# A helical minibinder against a Streptomyces acyl carrier protein

The target was an acyl carrier protein from an unclassified Streptomyces, possibly one domain of a larger chain. The site was a mostly helical, partly hydrophobic patch ringed by acidic side chains, and the starting binder, 66 residues long, met it with two helices. All structures and binding outcomes here are computed predictions, not assay results.

Target sequence: MTPTNQLITRLLTDEFGVSADRLVPGATVRQLGLDSLSIAELALLLEEGTGINIENQLTEHSTLAELTTALTPMPQVSAAMG

Starting binder: PSKVEKKMARGEEIFDKLYRRFIEAGGGSEEIVKKFLRRFLLLFNAFMEELEKAKIEDELERLLNN

In silico complex, binder last:
């Protein structure tokens, strides 16, 4: 529902051909079928759309939920102590 | 086409996009140049990893088909 989630969904479906049904919060980019080159391209496209550089944070093990957190304008608050 | 050929074509597409975005961004400011270089290194490292995997896979298929 967030604009960040909408961007992630649009990029994965439109640029990488991932079925929208597979875009669940716990899915890793590896599970969605992205190879290392696609992951790097995704990081660049997300930075272009959000202004947030995640090239050092995005890995094949990153989940969609983690991507949303990393692309939130204040990502440190999402890691707040319980 | 072979897996290497597919990866080469994808790499060419991605690097062309990177270059064009660099040019469209103005291409001359220190900030834009630093972003381009960082992104190039990221993409190049990932591309070389995928190319090496594709070379191994193509070689295996060649051996299995002979």
């Amino acid at each position: 529902m967030t604009p960040t989630n909408q961007l992630i969904t649009r990029l994965l479906t439109d640029e990488f051909g991932v079925s929208a049904d597979r875009l669940v919060p716990g899915a890793t980019v590896r599970q969605l079928g992205l190879d290392s080159l696609s992951i790097a391209e995704l990081a660049l496209l997300l930075e272009e759309g959000t202004g947030i550089n995640i090239e050092n944070q995005l890995t094949e093990h990153s989940t969609l939920a983690e991507l949303t957190t990393a692309l939130t304008p204040m990502p440190q608050v999402s890691a707040a102590m319980g | 086409p072979s897996k290497v050929e597919k990866k080469m074509a994808r790499g060419e597409e991605i690097f062309d996009k990177l270059y064009r975005r660099f040019i469209e961004a103005g291409g001359g400011s220190e900030e834009i140049v630093k972003k381009f270089l960082r992104r190039f290194l990221l993409l190049f490292n990932a591309f070389m990893e995928e190319l090496e995997k594709a070379k191994i896979e193509d070689e295996l298929e060649r051996l299995l088909n002979n």

Target residues Leu37, Ala40 and Leu44 formed the hydrophobic core, with Asp35 and Ser36 at one end and Glu41, Glu47, Glu48 and Glu55 around the rim. Each round mutated the template, meaning the best design so far. Mutations always refer to the binder.

## The hydrophobic core and its borders

Round 1, K7H+L43F, weakened the modelled interaction. On the binder's first helix, His7 gave up lysine's salt bridge to target Asp35 and only grazed Leu37. On the second, Phe43 kept leucine's contacts with target Ala40 and Leu44 and added Glu41. Either mutation could have been responsible.

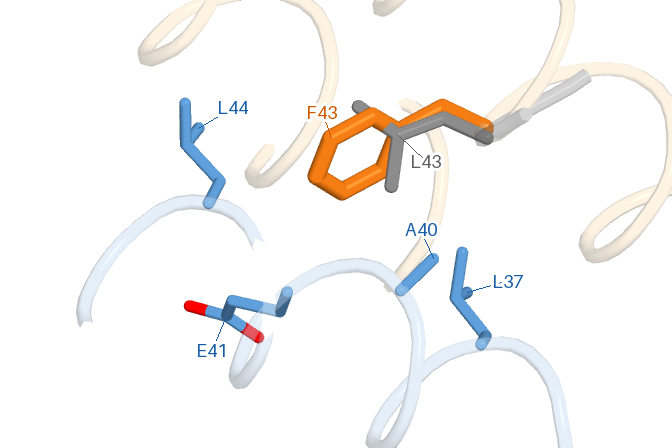
L43F near target Leu37, Ala40, Glu41 and Leu44, with the old side chain gray, the new one orange and target residues blue. Here and below, any dashes link polar atoms that lie close in one sampled model; the text counts only contacts that most of the models share.

With E50D in round 2, predicted binding was stronger, and this design became the template. On the second helix, Glu50 had hydrogen-bonded to the side chain and backbone of target Ser36. The shorter Asp50 kept those bonds and also engaged the Leu37 backbone. It probably capped the start of the target helix more neatly, despite the like charge of nearby Asp35.

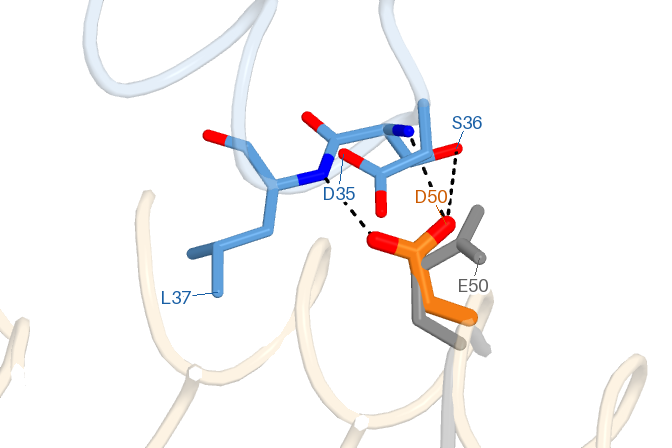
E50D beside target Asp35, Ser36 and Leu37.

Round 3 brought R21K+L42Y, which was expected to be a stronger binder and was carried forward. Lys21 preserved arginine's salt bridge to target Glu48. Tyr42 covered target Ala40, Leu44 and Glu55, as leucine had, and extended to Ala43. The broader ring seems the likelier contributor, although the two mutations arrived together.

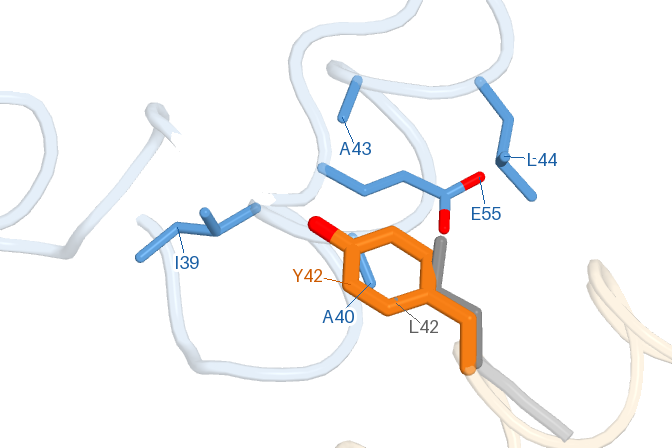
L42Y with target Ile39, Ala40, Ala43, Leu44 and Glu55.

R10E+G11F, in round 4, strengthened the modelled interaction and supplied the next template. Phe11 laid a ring against target Leu37, which glycine had hardly reached. Glu10 also touched Leu37, but lost arginine's salt bridge to Glu41 and sat near the like-charged Asp35. Burying the leucine may have outweighed the poorer electrostatics.

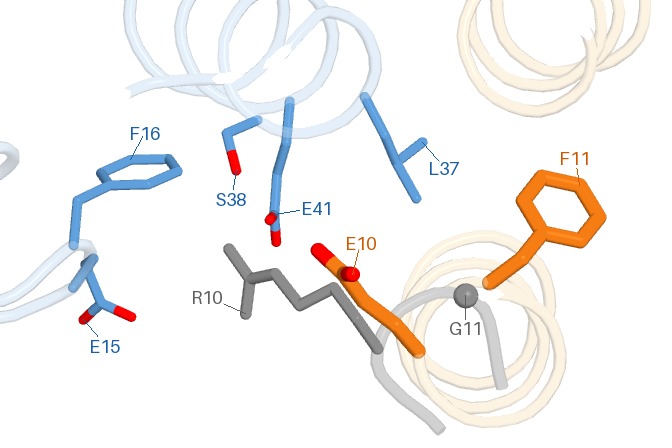
R10E and G11F with target Glu15, Phe16, Leu37, Ser38 and Glu41.

## The Asp35 and Ser36 end

After E49R+D50L in round 5, predicted binding was far weaker, so the template stayed. Binder Glu49 had hydrogen-bonded to target Ser36, whereas Arg49 found no stable partner. Leu50 rested against Ser36 and Leu37 without aspartate's hydrogen bonds. Salt bridges to target Glu48 and Glu55 also broke, suggesting that losing both polar anchors had shifted the binder.

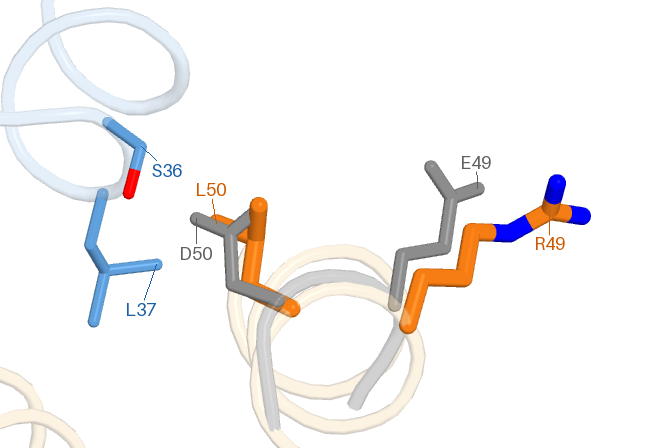
D50L and E49R near target Ser36 and Leu37, with the old binder laid onto the new pose.

Round 6 made the single mutation K7M, and the modelled interaction got weaker. Methionine is about as long as lysine but uncharged, and it merely brushed target Asp35 and Leu37. This pointed to the lysine's salt bridge with Asp35 as useful.

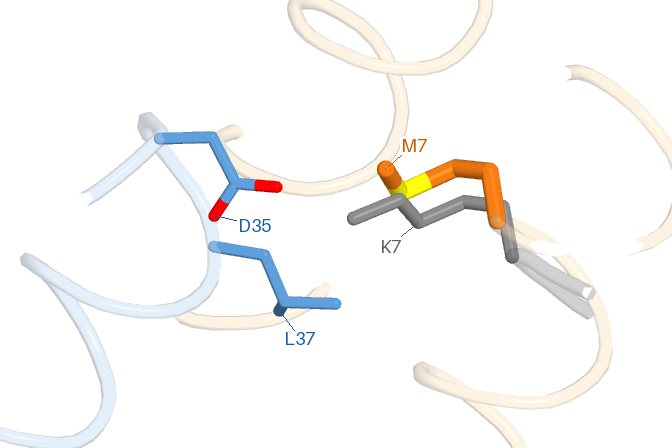
K7M beside target Asp35 and Leu37.

## The glutamate rim

R38D+R39N left predicted binding about the same in round 7 and was not kept. The binder's Arg38 had paired with target Glu47 and Glu55, and its Arg39 with Glu47 and Glu48. Asp38 made no lasting contact, and Asn39 retained only Leu44. Binder Lys35 picked up Glu47, perhaps compensating in part.

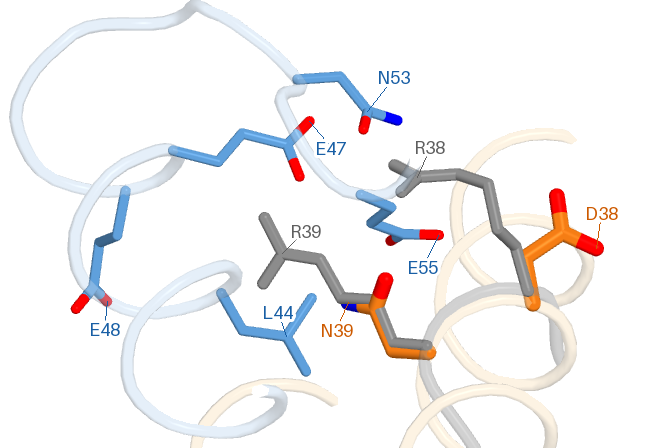
R39N and R38D with target Leu44, Glu47, Glu48, Asn53 and Glu55.

In round 8, R39K also had little effect on the modelled interaction, and the template stood. Lys39 stayed against target Leu44 but formed neither of arginine's salt bridges. Those pairs apparently contributed little, as is common where water competes for the charges.

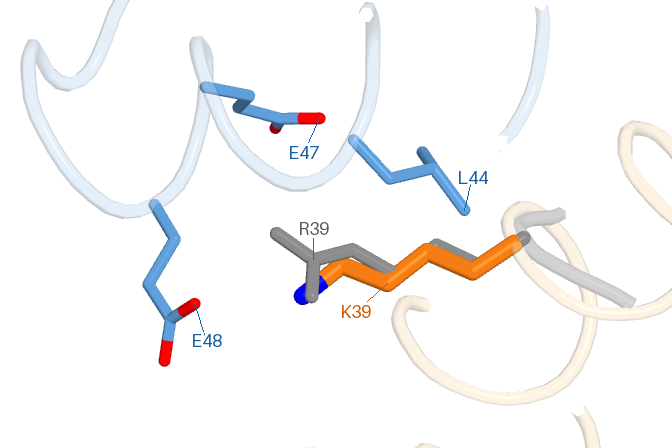
R39K near target Leu44, Glu47 and Glu48.

## Around Leu37

The round 9 variant, L43M, was expected to be a weaker binder. Met43 kept leucine's contacts with target Ala40, Glu41 and Leu44 and reached Leu37, while binder Phe47 lost touch with that residue. The longer, more flexible chain may have disturbed a snug fit.

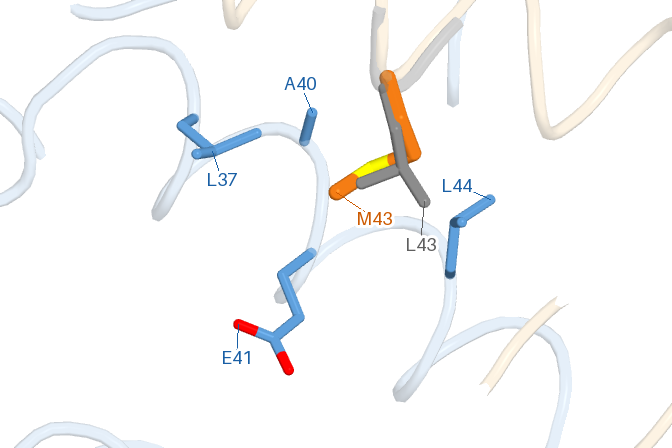
L43M among target Leu37, Ala40, Glu41 and Leu44.

Round 10 combined K7R+E49T, and predicted binding was much weaker. Arg7 still paired with target Asp35. Thr49 touched Ser36 without glutamate's hydrogen bond, and binder Phe47 came away from Leu37. Since position 7 kept its salt bridge, suspicion fell on position 49, though neither mutation was isolated.

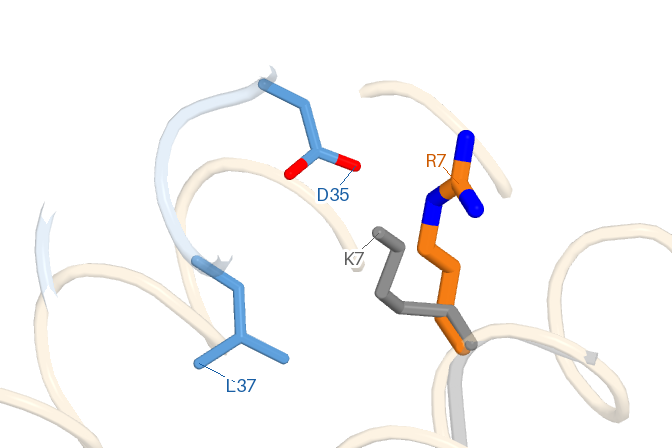
K7R beside target Asp35 and Leu37.

For I14V in round 11, the modelled interaction was essentially unchanged, and isoleucine was retained. Valine, also branched at the beta carbon, made the same contacts with target Leu37 and Glu41. Binder Phe47 again lost Leu37, so that loss alone was unlikely to explain the previous two rounds.

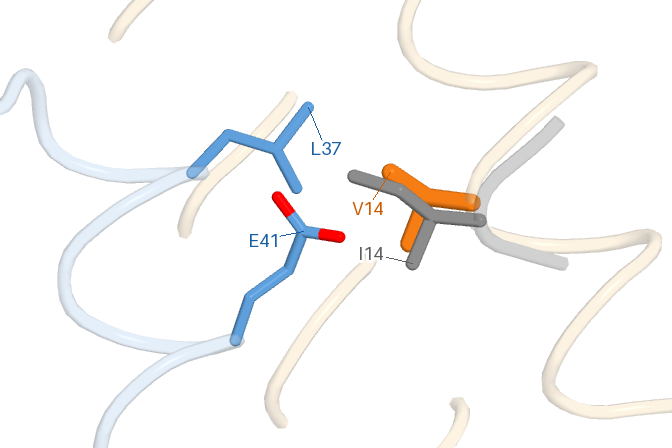
I14V against target Leu37 and Glu41.

F11I+K53P, in round 12, was expected to be a far weaker binder, and no reliable bound arrangement emerged. The binder's Phe11 had covered target Leu37, while its Lys53 had only skimmed Ser36. Proline could have distorted the second helix, or isoleucine could have been a poor substitute for the ring.

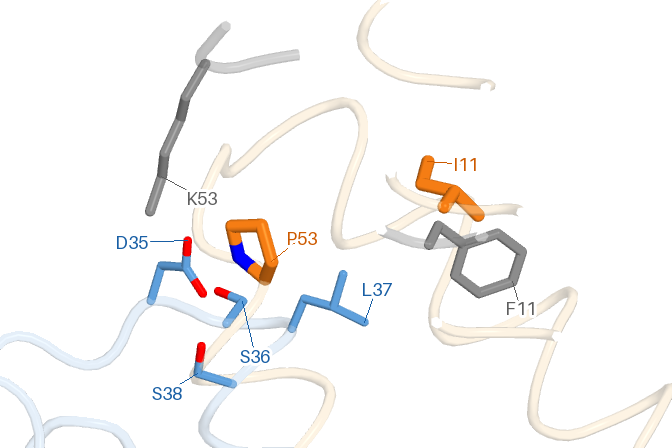
F11I and K53P, laid onto the earlier design's pose, with target Asp35, Ser36, Leu37 and Ser38.

Round 13 paired K7L+L43A, which greatly weakened predicted binding and left the binder's placement uncertain. Leucine could not reproduce the salt bridge to target Asp35. Alanine was presumably too small to fill the space Leu43 had occupied against target Ala40, Glu41 and Leu44.

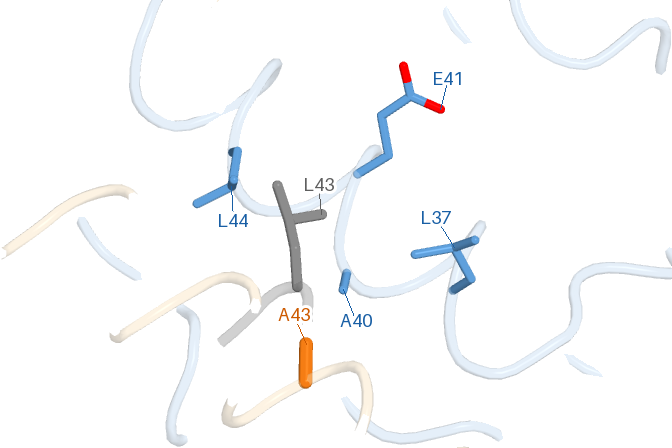
L43A, laid onto the earlier design's pose, with target Leu37, Ala40, Glu41 and Leu44.

## The two ends of the site and the surface between

K21R+D50E, in round 14, left the modelled interaction much as it was and was not adopted. Arg21 held target Glu48 just as lysine had. Glu50 kept the Ser36 hydrogen bonds but lost the one to the Leu37 backbone. Aspartate's earlier advantage therefore seemed to depend on context.

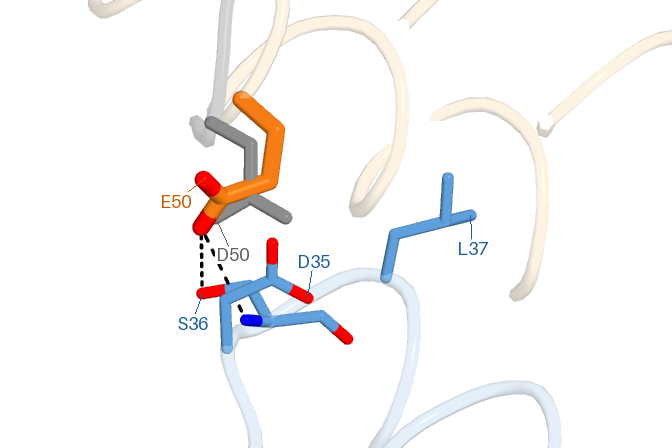
D50E beside target Asp35, Ser36 and Leu37.

Round 15 tried K21R+D50V, again with no real change in predicted binding and no new template. Arg21 maintained the bridge to target Glu48, while Val50 nestled against Asp35, Ser36 and Leu37 without hydrogen bonding. Those bonds were thus dispensable here, perhaps because valine also removed the repulsion from Asp35.

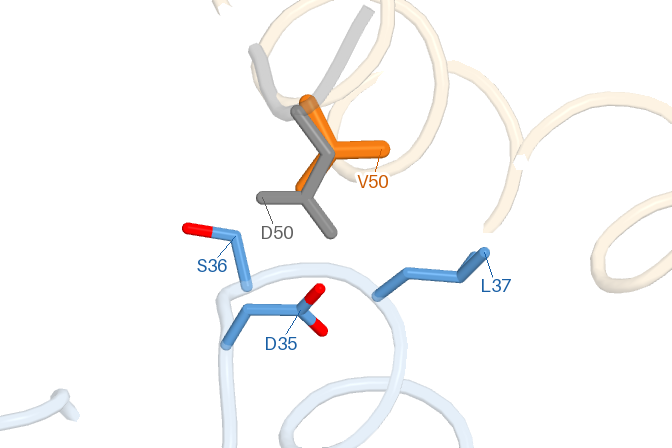
D50V beside target Asp35, Ser36 and Leu37.

With K7E+K21A in round 16, the modelled interaction got weaker. Glu7 put a negative charge next to target Asp35, and Ala21 no longer reached Glu48. A salt bridge vanished at each end of the site, and their separate costs could not be distinguished.

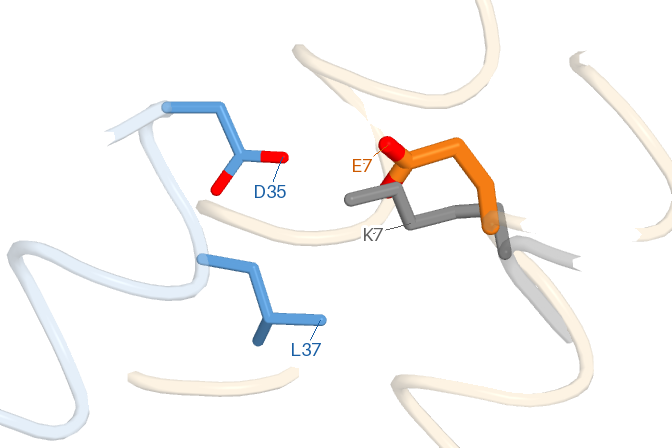
K7E near target Asp35 and Leu37.

Predicted binding for round 17, I14K+D50L, was far weaker. Lys14 kept isoleucine's contacts and gained a salt bridge to target Glu41, but brought a charge close to the hydrophobic Leu37. Leu50 lost the hydrogen bonds, and binder Glu10 and Phe47 both left Leu37. Given the tolerance for valine at position 50, leucine's bulk or the new charge seemed a likelier cause than the missing bonds.

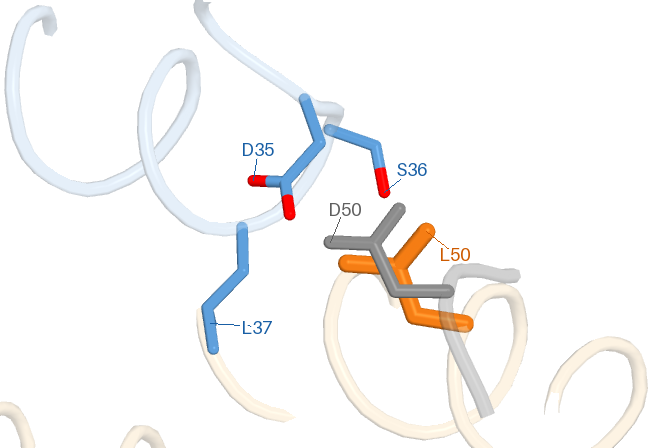
D50L beside target Asp35, Ser36 and Leu37.

Y42L+D50E, in round 18, was expected to be a weaker binder. Leu42 lost tyrosine's contact with target Ala43, and Glu50 lost the Leu37 backbone bond. Because D50E had been tolerated alongside K21R, the result supported a role for the tyrosine without isolating it.

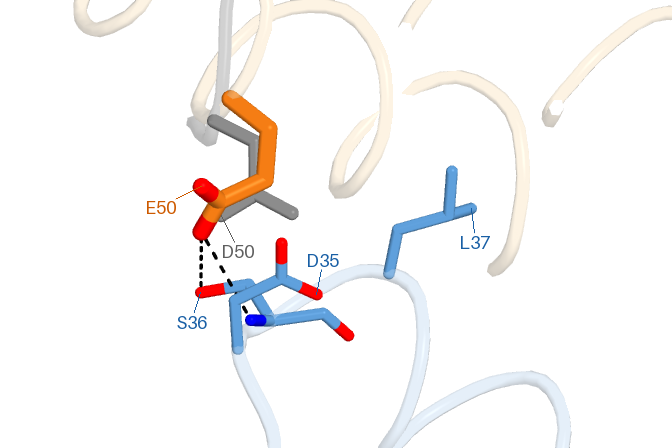
D50E with target Asp35, Ser36 and Leu37.

In round 19, I14L+A46L weakened the modelled interaction sharply, and no dependable complex was predicted. The binder's Ile14 had lain against target Leu37 and Glu41, and its Ala46 against Ser36. Leucine may have been too large for position 46, although the altered branching at position 14 could also have mattered.

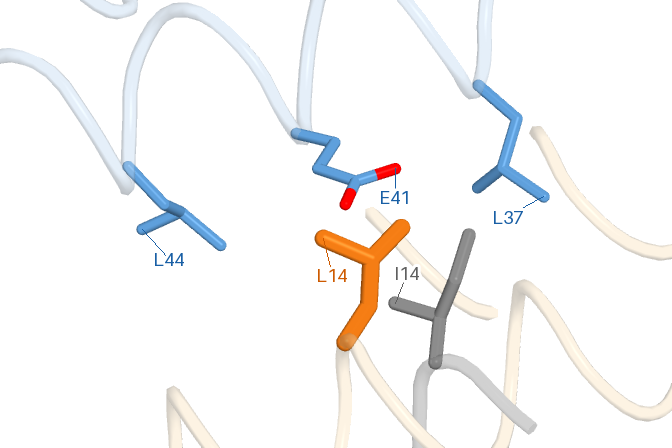
I14L, laid onto the earlier design's pose, with target Leu37, Glu41 and Leu44.

## What the target wants from a binder

The best design was the round 4 template, carrying R10E+G11F+R21K+L42Y+E50D. It was expected to be a far stronger binder than the start, and its interface was predicted with confidence.

Final binder: PSKVEKKMAEFEEIFDKLYRKFIEAGGGSEEIVKKFLRRFLYLFNAFMEDLEKAKIEDELERLLNN

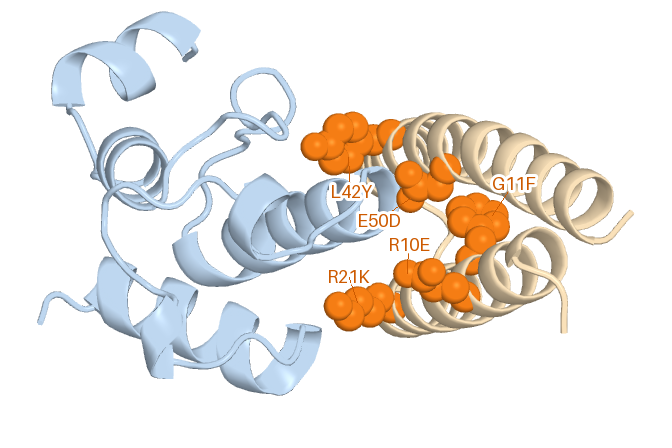
The whole final complex, with the target pale blue, the binder pale orange and the side chains that differ from the start as orange spheres.

The predictions favored a closely fitted hydrophobic center. Binder Phe11, Phe47 and isoleucine or valine at position 14 surrounded target Leu37, while binder Tyr42 and Leu43 covered target Ala40 and Leu44.

At the Asp35 and Ser36 end, they favored binder Lys7 for the salt bridge, Glu49 for its hydrogen bond and a small Ala46, though the evidence for the last two came only from paired mutations. Aspartate suited position 50, with glutamate or valine tolerated alongside Arg21. On the rim, either lysine or arginine served at binder position 21 opposite target Glu48, and the arginines at 38 and 39 were replaceable.

The predictions argued against removing the positive charge at binder position 7 or replacing Leu43. They also cautioned, from paired mutations only, against leucine at 46 or 50, lysine or leucine at 14, and proline in the second helix.